# Editing a nanobody against mitochondrial aspartate aminotransferase

The starting design is a nanobody whose three CDR loops gather around a helix of mitochondrial aspartate aminotransferase, with CDR3 also reaching the loop beyond it. All structures and binding outcomes here are computed, so experiments might disagree.

Target sequence: MADRIISMRQSLVQLLAKEGSQRDWSHIVNQIGMFCFSGLTPEQVDRLTQDYSIYLTRDGRISIAGLSSSNVHHLAHAMHQVTK

Starting nanobody: QVQLVESGGGLVQPGGSLRLSCAASGSISKFRSNGWYRQAPGKQRELVAHIINPYLIEYADSVKGRFTISRDNAKNTVYLQMNSLKPEDTAVYYCNEESYRLRRNGRTGYEIYDSWGQGTQVTVSS

The two are predicted to dock like this:
Amino acid sequence: MADRIISMRQSLVQLLAKEGSQRDWSHIVNQIGMFCFSGLTPEQVDRLTQDYSIYLTRDGRISIAGLSSSNVHHLAHAMHQVTK
Amino acid sequence: QVQLVESGGGLVQPGGSLRLSCAASGSISKFRSNGWYRQAPGKQRELVAHIINPYLIEYADSVKGRFTISRDNAKNTVYLQMNSLKPEDTAVYYCNEESYRLRRNGRTGYEIYDSWGQGTQVTVSS
């Protein structure tokens, strides 16, 4: 489980880079635990919900434990779209 | 710069197996993904398998269940195990690495590096 969590954090940052993100997402890798504080504003979280059907609390926490091959690419795309 | 060298190609009968290796050297990044692509004569290069990490692996539909991609980070080597080979698998197989680094010079965004091997021929023929 710990190895999977670390791998998913790293992969989320790689996918954000592949999307063309201009932001520093290193905090995603440097945090520990099952959740990540994404740095998204409440307004950006609202856009994730409205435009991409991604449901975070408005403080922008992401459940790293909930990431998988079925959702991580969609998440990275949406995060880039609301922060570009 | 990352240099990639493929090996393990050759001639094999239908139903046989081969294991391709892709050894990486040079400036290897922790933030990387790896892939195998193939190109048959007269066709476009196509993705065969892609690995971001052991939990995020993709395969082309035509090779699912027959091919397995893996990566040994200690050896900086990516493998493609090819089982139940068919004549339509005949192609030049190329390995690829995409790596990412955050820019640090007051500019935002990522430097993206895309490296390719020179290819190894796989021929499946009776």

Numbering is sequential along each chain, with no antibody scheme. Binder N53 and Y55 sit early on the helix, near target S7, while binder F31 and Y100 flank target Q14. Further along, binder E98 pairs with target K18, and binder Y110 lies against target W25. Each candidate is built from the best design so far, the incumbent.

## F31Y and P54E

Relative to the incumbent, F31Y with P54E is predicted to bind about the same. In CDR1, F31 touches target Q10, Q14 and V29, while the more polar tyrosine keeps only Q10. Position 54 makes no steady contact either way. Neither edit is kept.

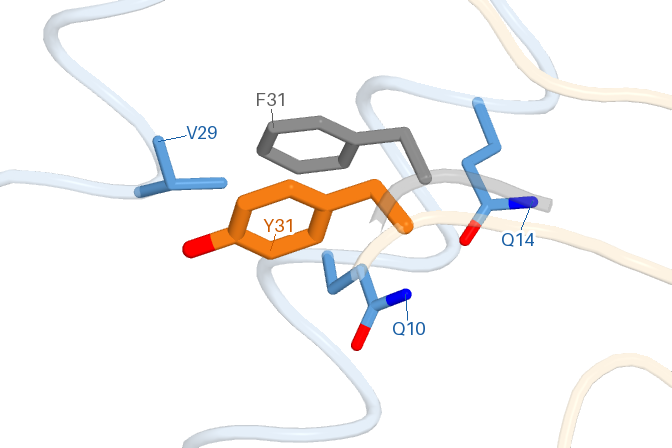
F31Y beside target Q10, Q14 and V29, with the old side chain gray, the new one orange and target residues blue. Each close-up shows one of several predicted models, with close polar atoms joined by dashes; a bond that most other predictions lack is treated as absent in the text.

## N53S and Y55E

With N53S and Y55E, the complex is expected to form less readily. In CDR2, N53 hydrogen-bonds to target S11 and the S7 backbone, and Y55 rests on target R4 and S7. Serine may be too short, and glutamate lacks the ring, but the candidate has no reliable pose to check.

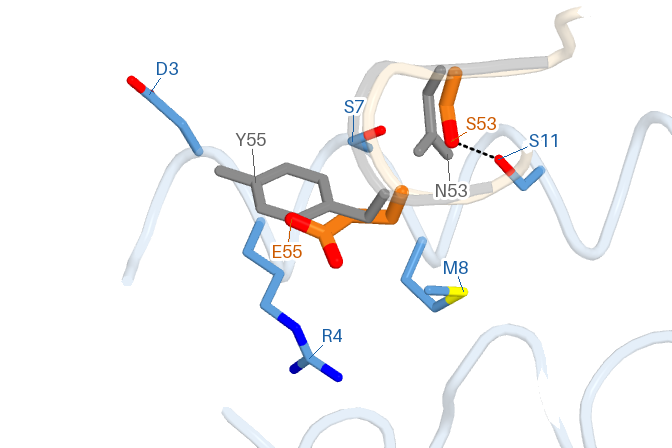
N53S and Y55E near target R4, S7 and S11.

## N53R and Y55E

With N53R and Y55E in place, the binder is predicted to underperform the incumbent badly. Its placement is uncertain. Since Y55E is shared with the previous candidate, the larger loss suggests that long, charged arginine fits beside target S7 and S11 even less well than serine.

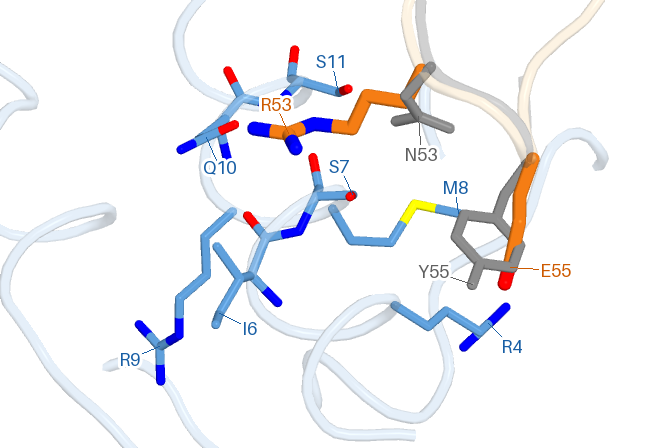
N53R and Y55E laid onto the earlier pose, near target R4, S7 and S11.

## K30S and Y55Q

K30S with Y55Q is predicted to bind worse than the incumbent. Binder K30 only grazes target Q14, so losing the Y55 ring against target R4 and S7 is the likelier cause, though no dependable pose supports this.

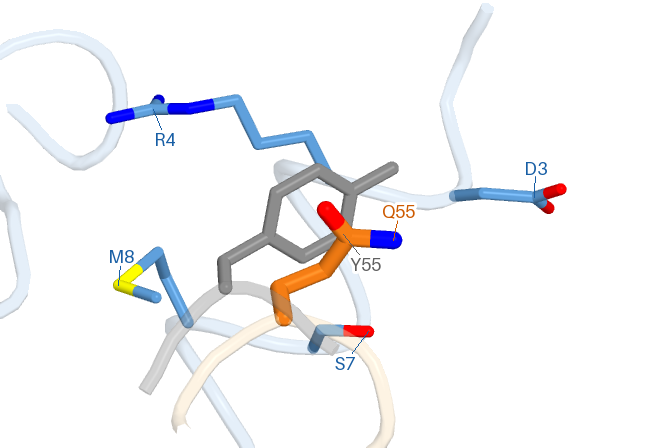
Y55Q near target R4, S7 and M8.

## L56F and E98L

If the binder takes L56F and E98L, the complex is expected to form less readily. L56 in CDR2 nestles among target M8, S69 and V72, and E98 in CDR3 forms a salt bridge with target K18. Crowding or lost charge pairing could matter, but the candidate cannot be placed confidently. The starting design stays.

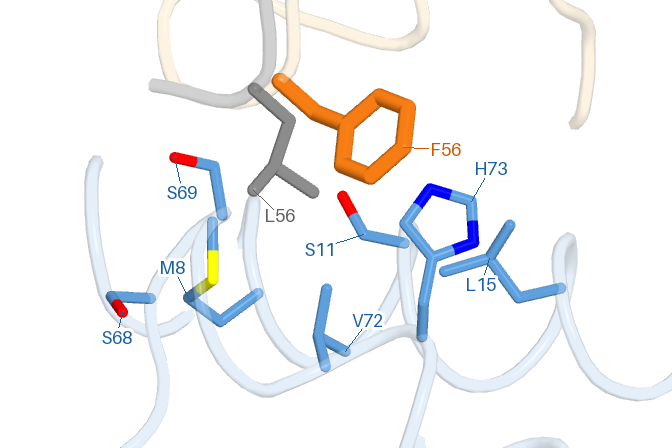
L56F among target M8, S69 and V72.

## F31L and Y100I

With F31L and Y100I, the binder is predicted to outbind the incumbent. L31 keeps target Q10 and Q14 but leaves V29. In CDR3, I100 keeps target Q14 and A17 and trades K18 for V13. Smaller aliphatic side chains may sit more snugly on this helix, although neither edit can be credited alone. Both are carried forward.

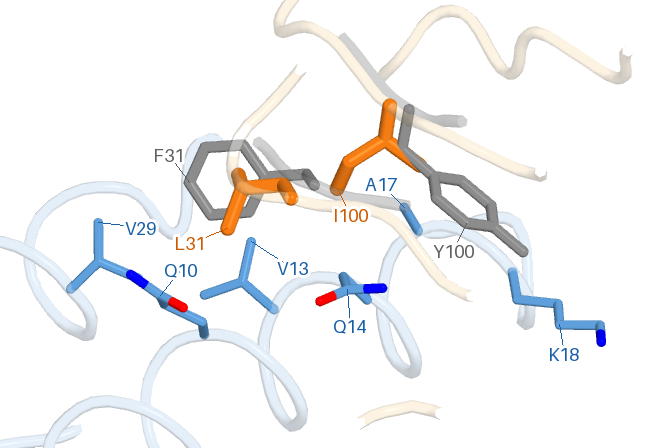
F31L and Y100I along target Q10, V13, Q14 and A17.

## Y55M

Relative to the new incumbent, Y55M is predicted to bind worse. Both side chains touch target R4 and M8, so the contacts do not explain the loss. A flat, rigid ring may cover this patch better than flexible methionine. Y55 stays.

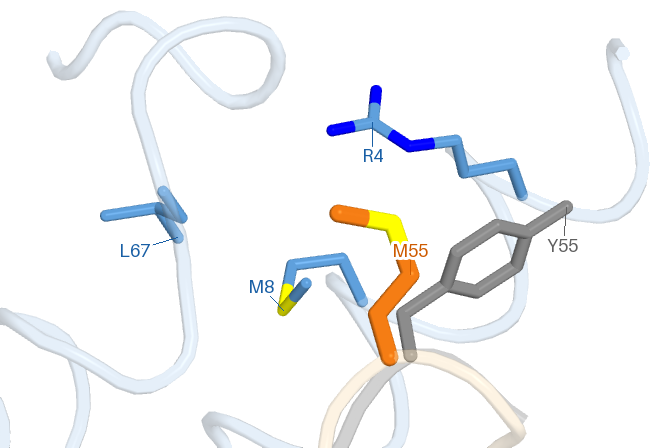
Y55M beside target R4 and M8.

## R103E and Y110F

With R103E and Y110F, the complex is expected to form far less readily. In CDR3, R103 merely brushes target Q22, while Y110 lies on target V13, A17 and W25 and hydrogen-bonds to the W25 backbone. Losing the hydroxyl is a plausible cause, but so is the charge reversal, and no trustworthy pose emerges.

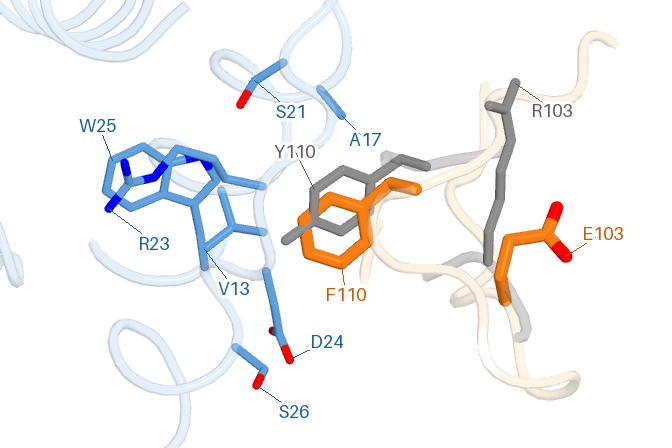
R103E and Y110F near target V13, A17 and W25.

## I112E

With I112E, the binder is predicted to fall short of the incumbent. Either residue only skims target A17 and K18, while binder L102 shifts from target D24 to S26. The glutamate gains no salt bridge with the lysine, so it may bring a charge to the interface edge for no return.

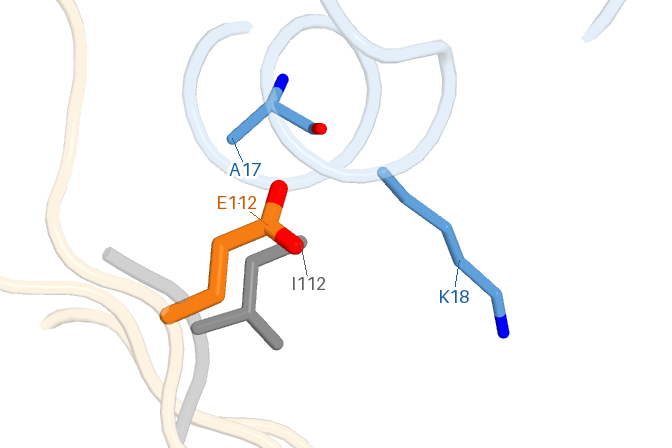
I112E near target A17 and K18.

## E98L

E98L alone is predicted to bind better than the incumbent, and it is kept. Leucine gives up the salt bridge but packs against target A17 and K18, plausibly using the lysine's hydrocarbon stem.

Elsewhere, hydrogen bonding to target Q14 passes from binder R32 to L31 and S33, while binder L102 and G109 release target D24 and Q22, respectively. The gain may partly reflect this reseating. It also casts suspicion on L56F in the earlier pairing, although the background differed.

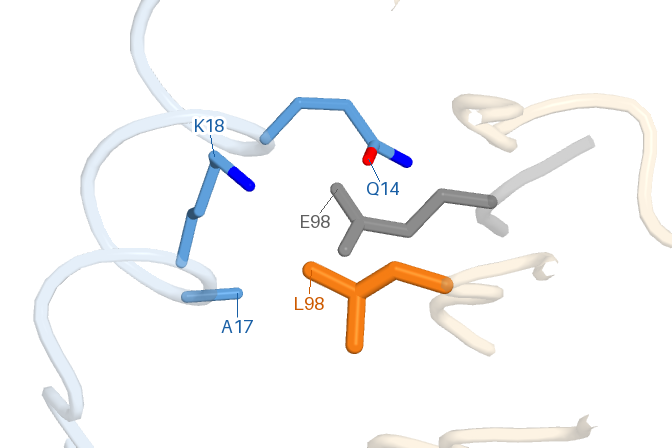
E98L beside target Q14, A17 and K18.

## N105D

After N105D, the complex is expected to form about as readily. Neither residue at this CDR3 position holds a target contact, which may be why the added charge matters little. The edit is not kept.

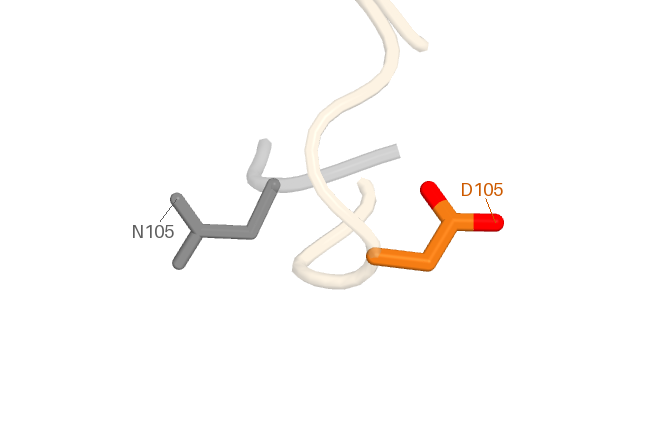
N105D, with no target residue close enough to draw.

## T108P and G109A

With T108P and G109A, the binder is predicted to outbind the incumbent. Neither CDR3 position touches the target steadily in the incumbent or the candidate, so contacts offer no explanation. Adding proline and replacing glycine both restrict the backbone, which might steady the loop. Both edits are carried forward.

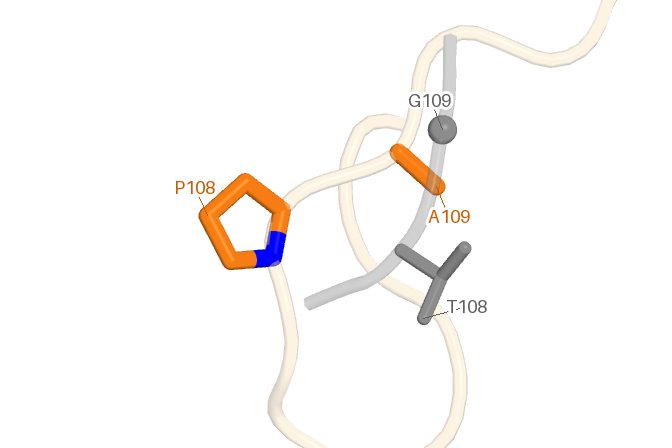
T108P and G109A, with no target residue near enough to show.

## L31A and Y110E

L31A with Y110E is predicted to bind far worse than the incumbent. L31 now touches target Q10 and V29, and Y110 spreads over target V13 and R23 through S26. Both edits remove packing surface, and glutamate might repel target D24, though the new pose is unresolved.

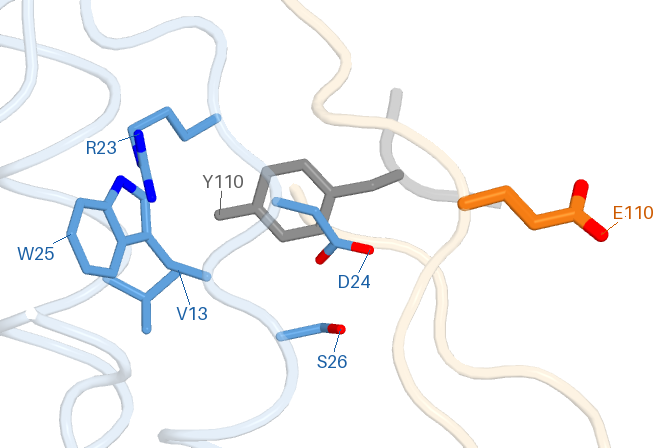
Y110E near target V13, D24 and W25.

## S33T and E58R

If the binder takes S33T and E58R, the complex is expected to form much less readily. S33 hydrogen-bonds to target Q14 through backbone and side chain, and E58 hydrogen-bonds to target H73. An extra methyl could crowd the first site and arginine could disrupt the second, but no reliable pose settles this.

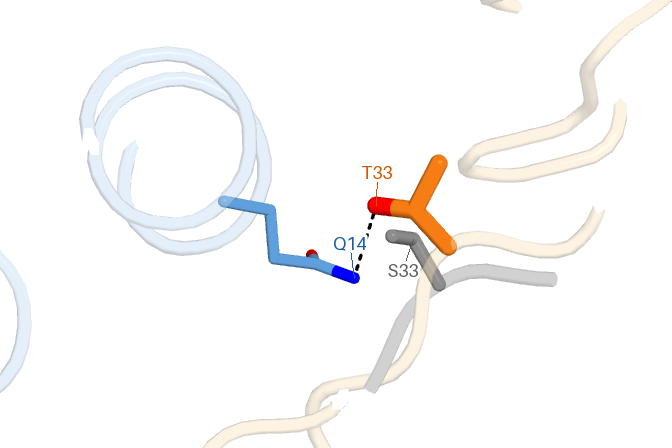
S33T beside target Q14.

## L56Q

With L56Q, the binder is predicted to trail the incumbent by a wide margin. Glutamine keeps the polar target residues S11 and S69 but loses the nonpolar M8 and V72. This lone edit points to a need for hydrophobic packing here, and added contact between binder N53 and target S7 does not compensate.

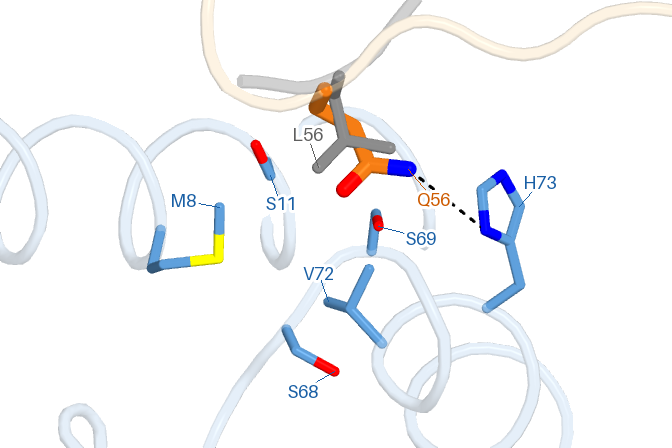
L56Q among target M8, S11, S69 and V72.

## S33I and L98I

S33I with L98I is predicted to bind far worse than the incumbent. I33 has no hydroxyl to offer target Q14, and I98 branches closer to the backbone than leucine, which may spoil packing on target A17 and K18. With the pose uncertain, both explanations are tentative.

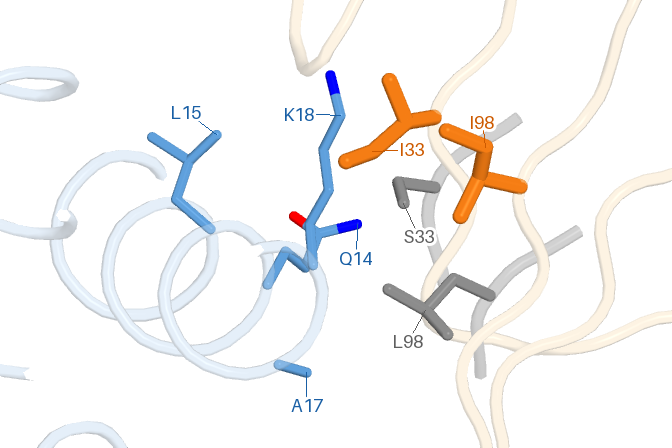
S33I and L98I near target Q14, A17 and K18.

## L31Y and L98E

With L31Y and L98E, the complex is expected to form far less readily. E98 regains the salt bridge to target K18 but loses A17, and binder H50 leaves that lysine. Y31 still touches target Q10 and V29, but backbone bonding to target Q14 reverts from binder positions 31 and 33 to R32. Undoing the earlier reseating may explain the loss.

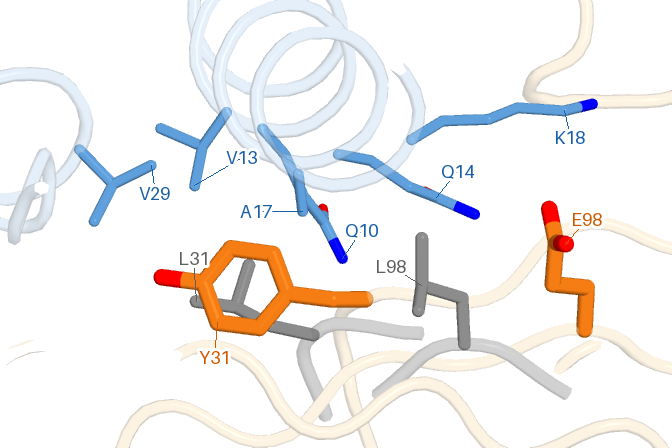
L31Y and L98E near target Q10, Q14, K18 and V29.

## Y55V and L102F

With Y55V and L102F, the binder is predicted to underperform the incumbent severely. Short V55 loses target R4, S7 and M8 and only grazes S69, while position 102 moves from target S26 to V29. Binder S33 lets go of target Q14, and binder E58 gains a salt bridge to target K18, suggesting that the whole nanobody shifts. Neither edit is kept.

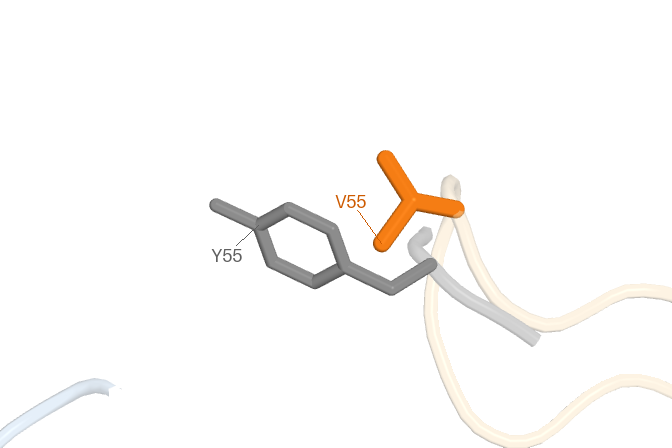
Y55V with the old binder laid onto the new pose and no target residue close enough to draw.

## What this target wants

The best design overall: QVQLVESGGGLVQPGGSLRLSCAASGSISKLRSNGWYRQAPGKQRELVAHIINPYLIEYADSVKGRFTISRDNAKNTVYLQMNSLKPEDTAVYYCNELSIRLRRNGRPAYEIYDSWGQGTQVTVSS

It carries F31L, E98L, Y100I, T108P and G109A. It is predicted to bind far better than the start, with moderate confidence in the modelled interface.

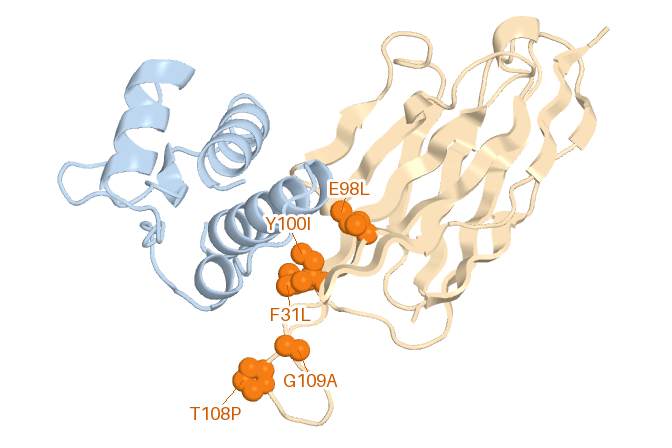
The final complex, with the target pale blue, the binder pale orange and side chains changed from the start as orange spheres.

The predictions favor aliphatic packing along the target helix: binder L31 on target Q10 and nearby V29, binder I100 on target V13, Q14 and A17, and binder L98 on target A17 and K18. At position 98, leucine is preferred even to a salt-bridging glutamate. In CDR2, they favor aromatic Y55 against target R4 and M8, and hydrophobic L56 against target M8 and V72.

Evidence from paired edits is less direct. It supports small, polar S33 at target Q14, the N53 amide at target S7 and S11, acidic E58 at target H73, and tyrosine at 110 along the target loop around W25. It also supports the less flexible P108 and A109 in CDR3.

The predictions argue against removing the ring at binder position 55, making 56 polar, or placing glutamate at 98 or 112 just because target K18 is close. More tentatively, they discourage bulkier side chains at binder positions 33 and 53.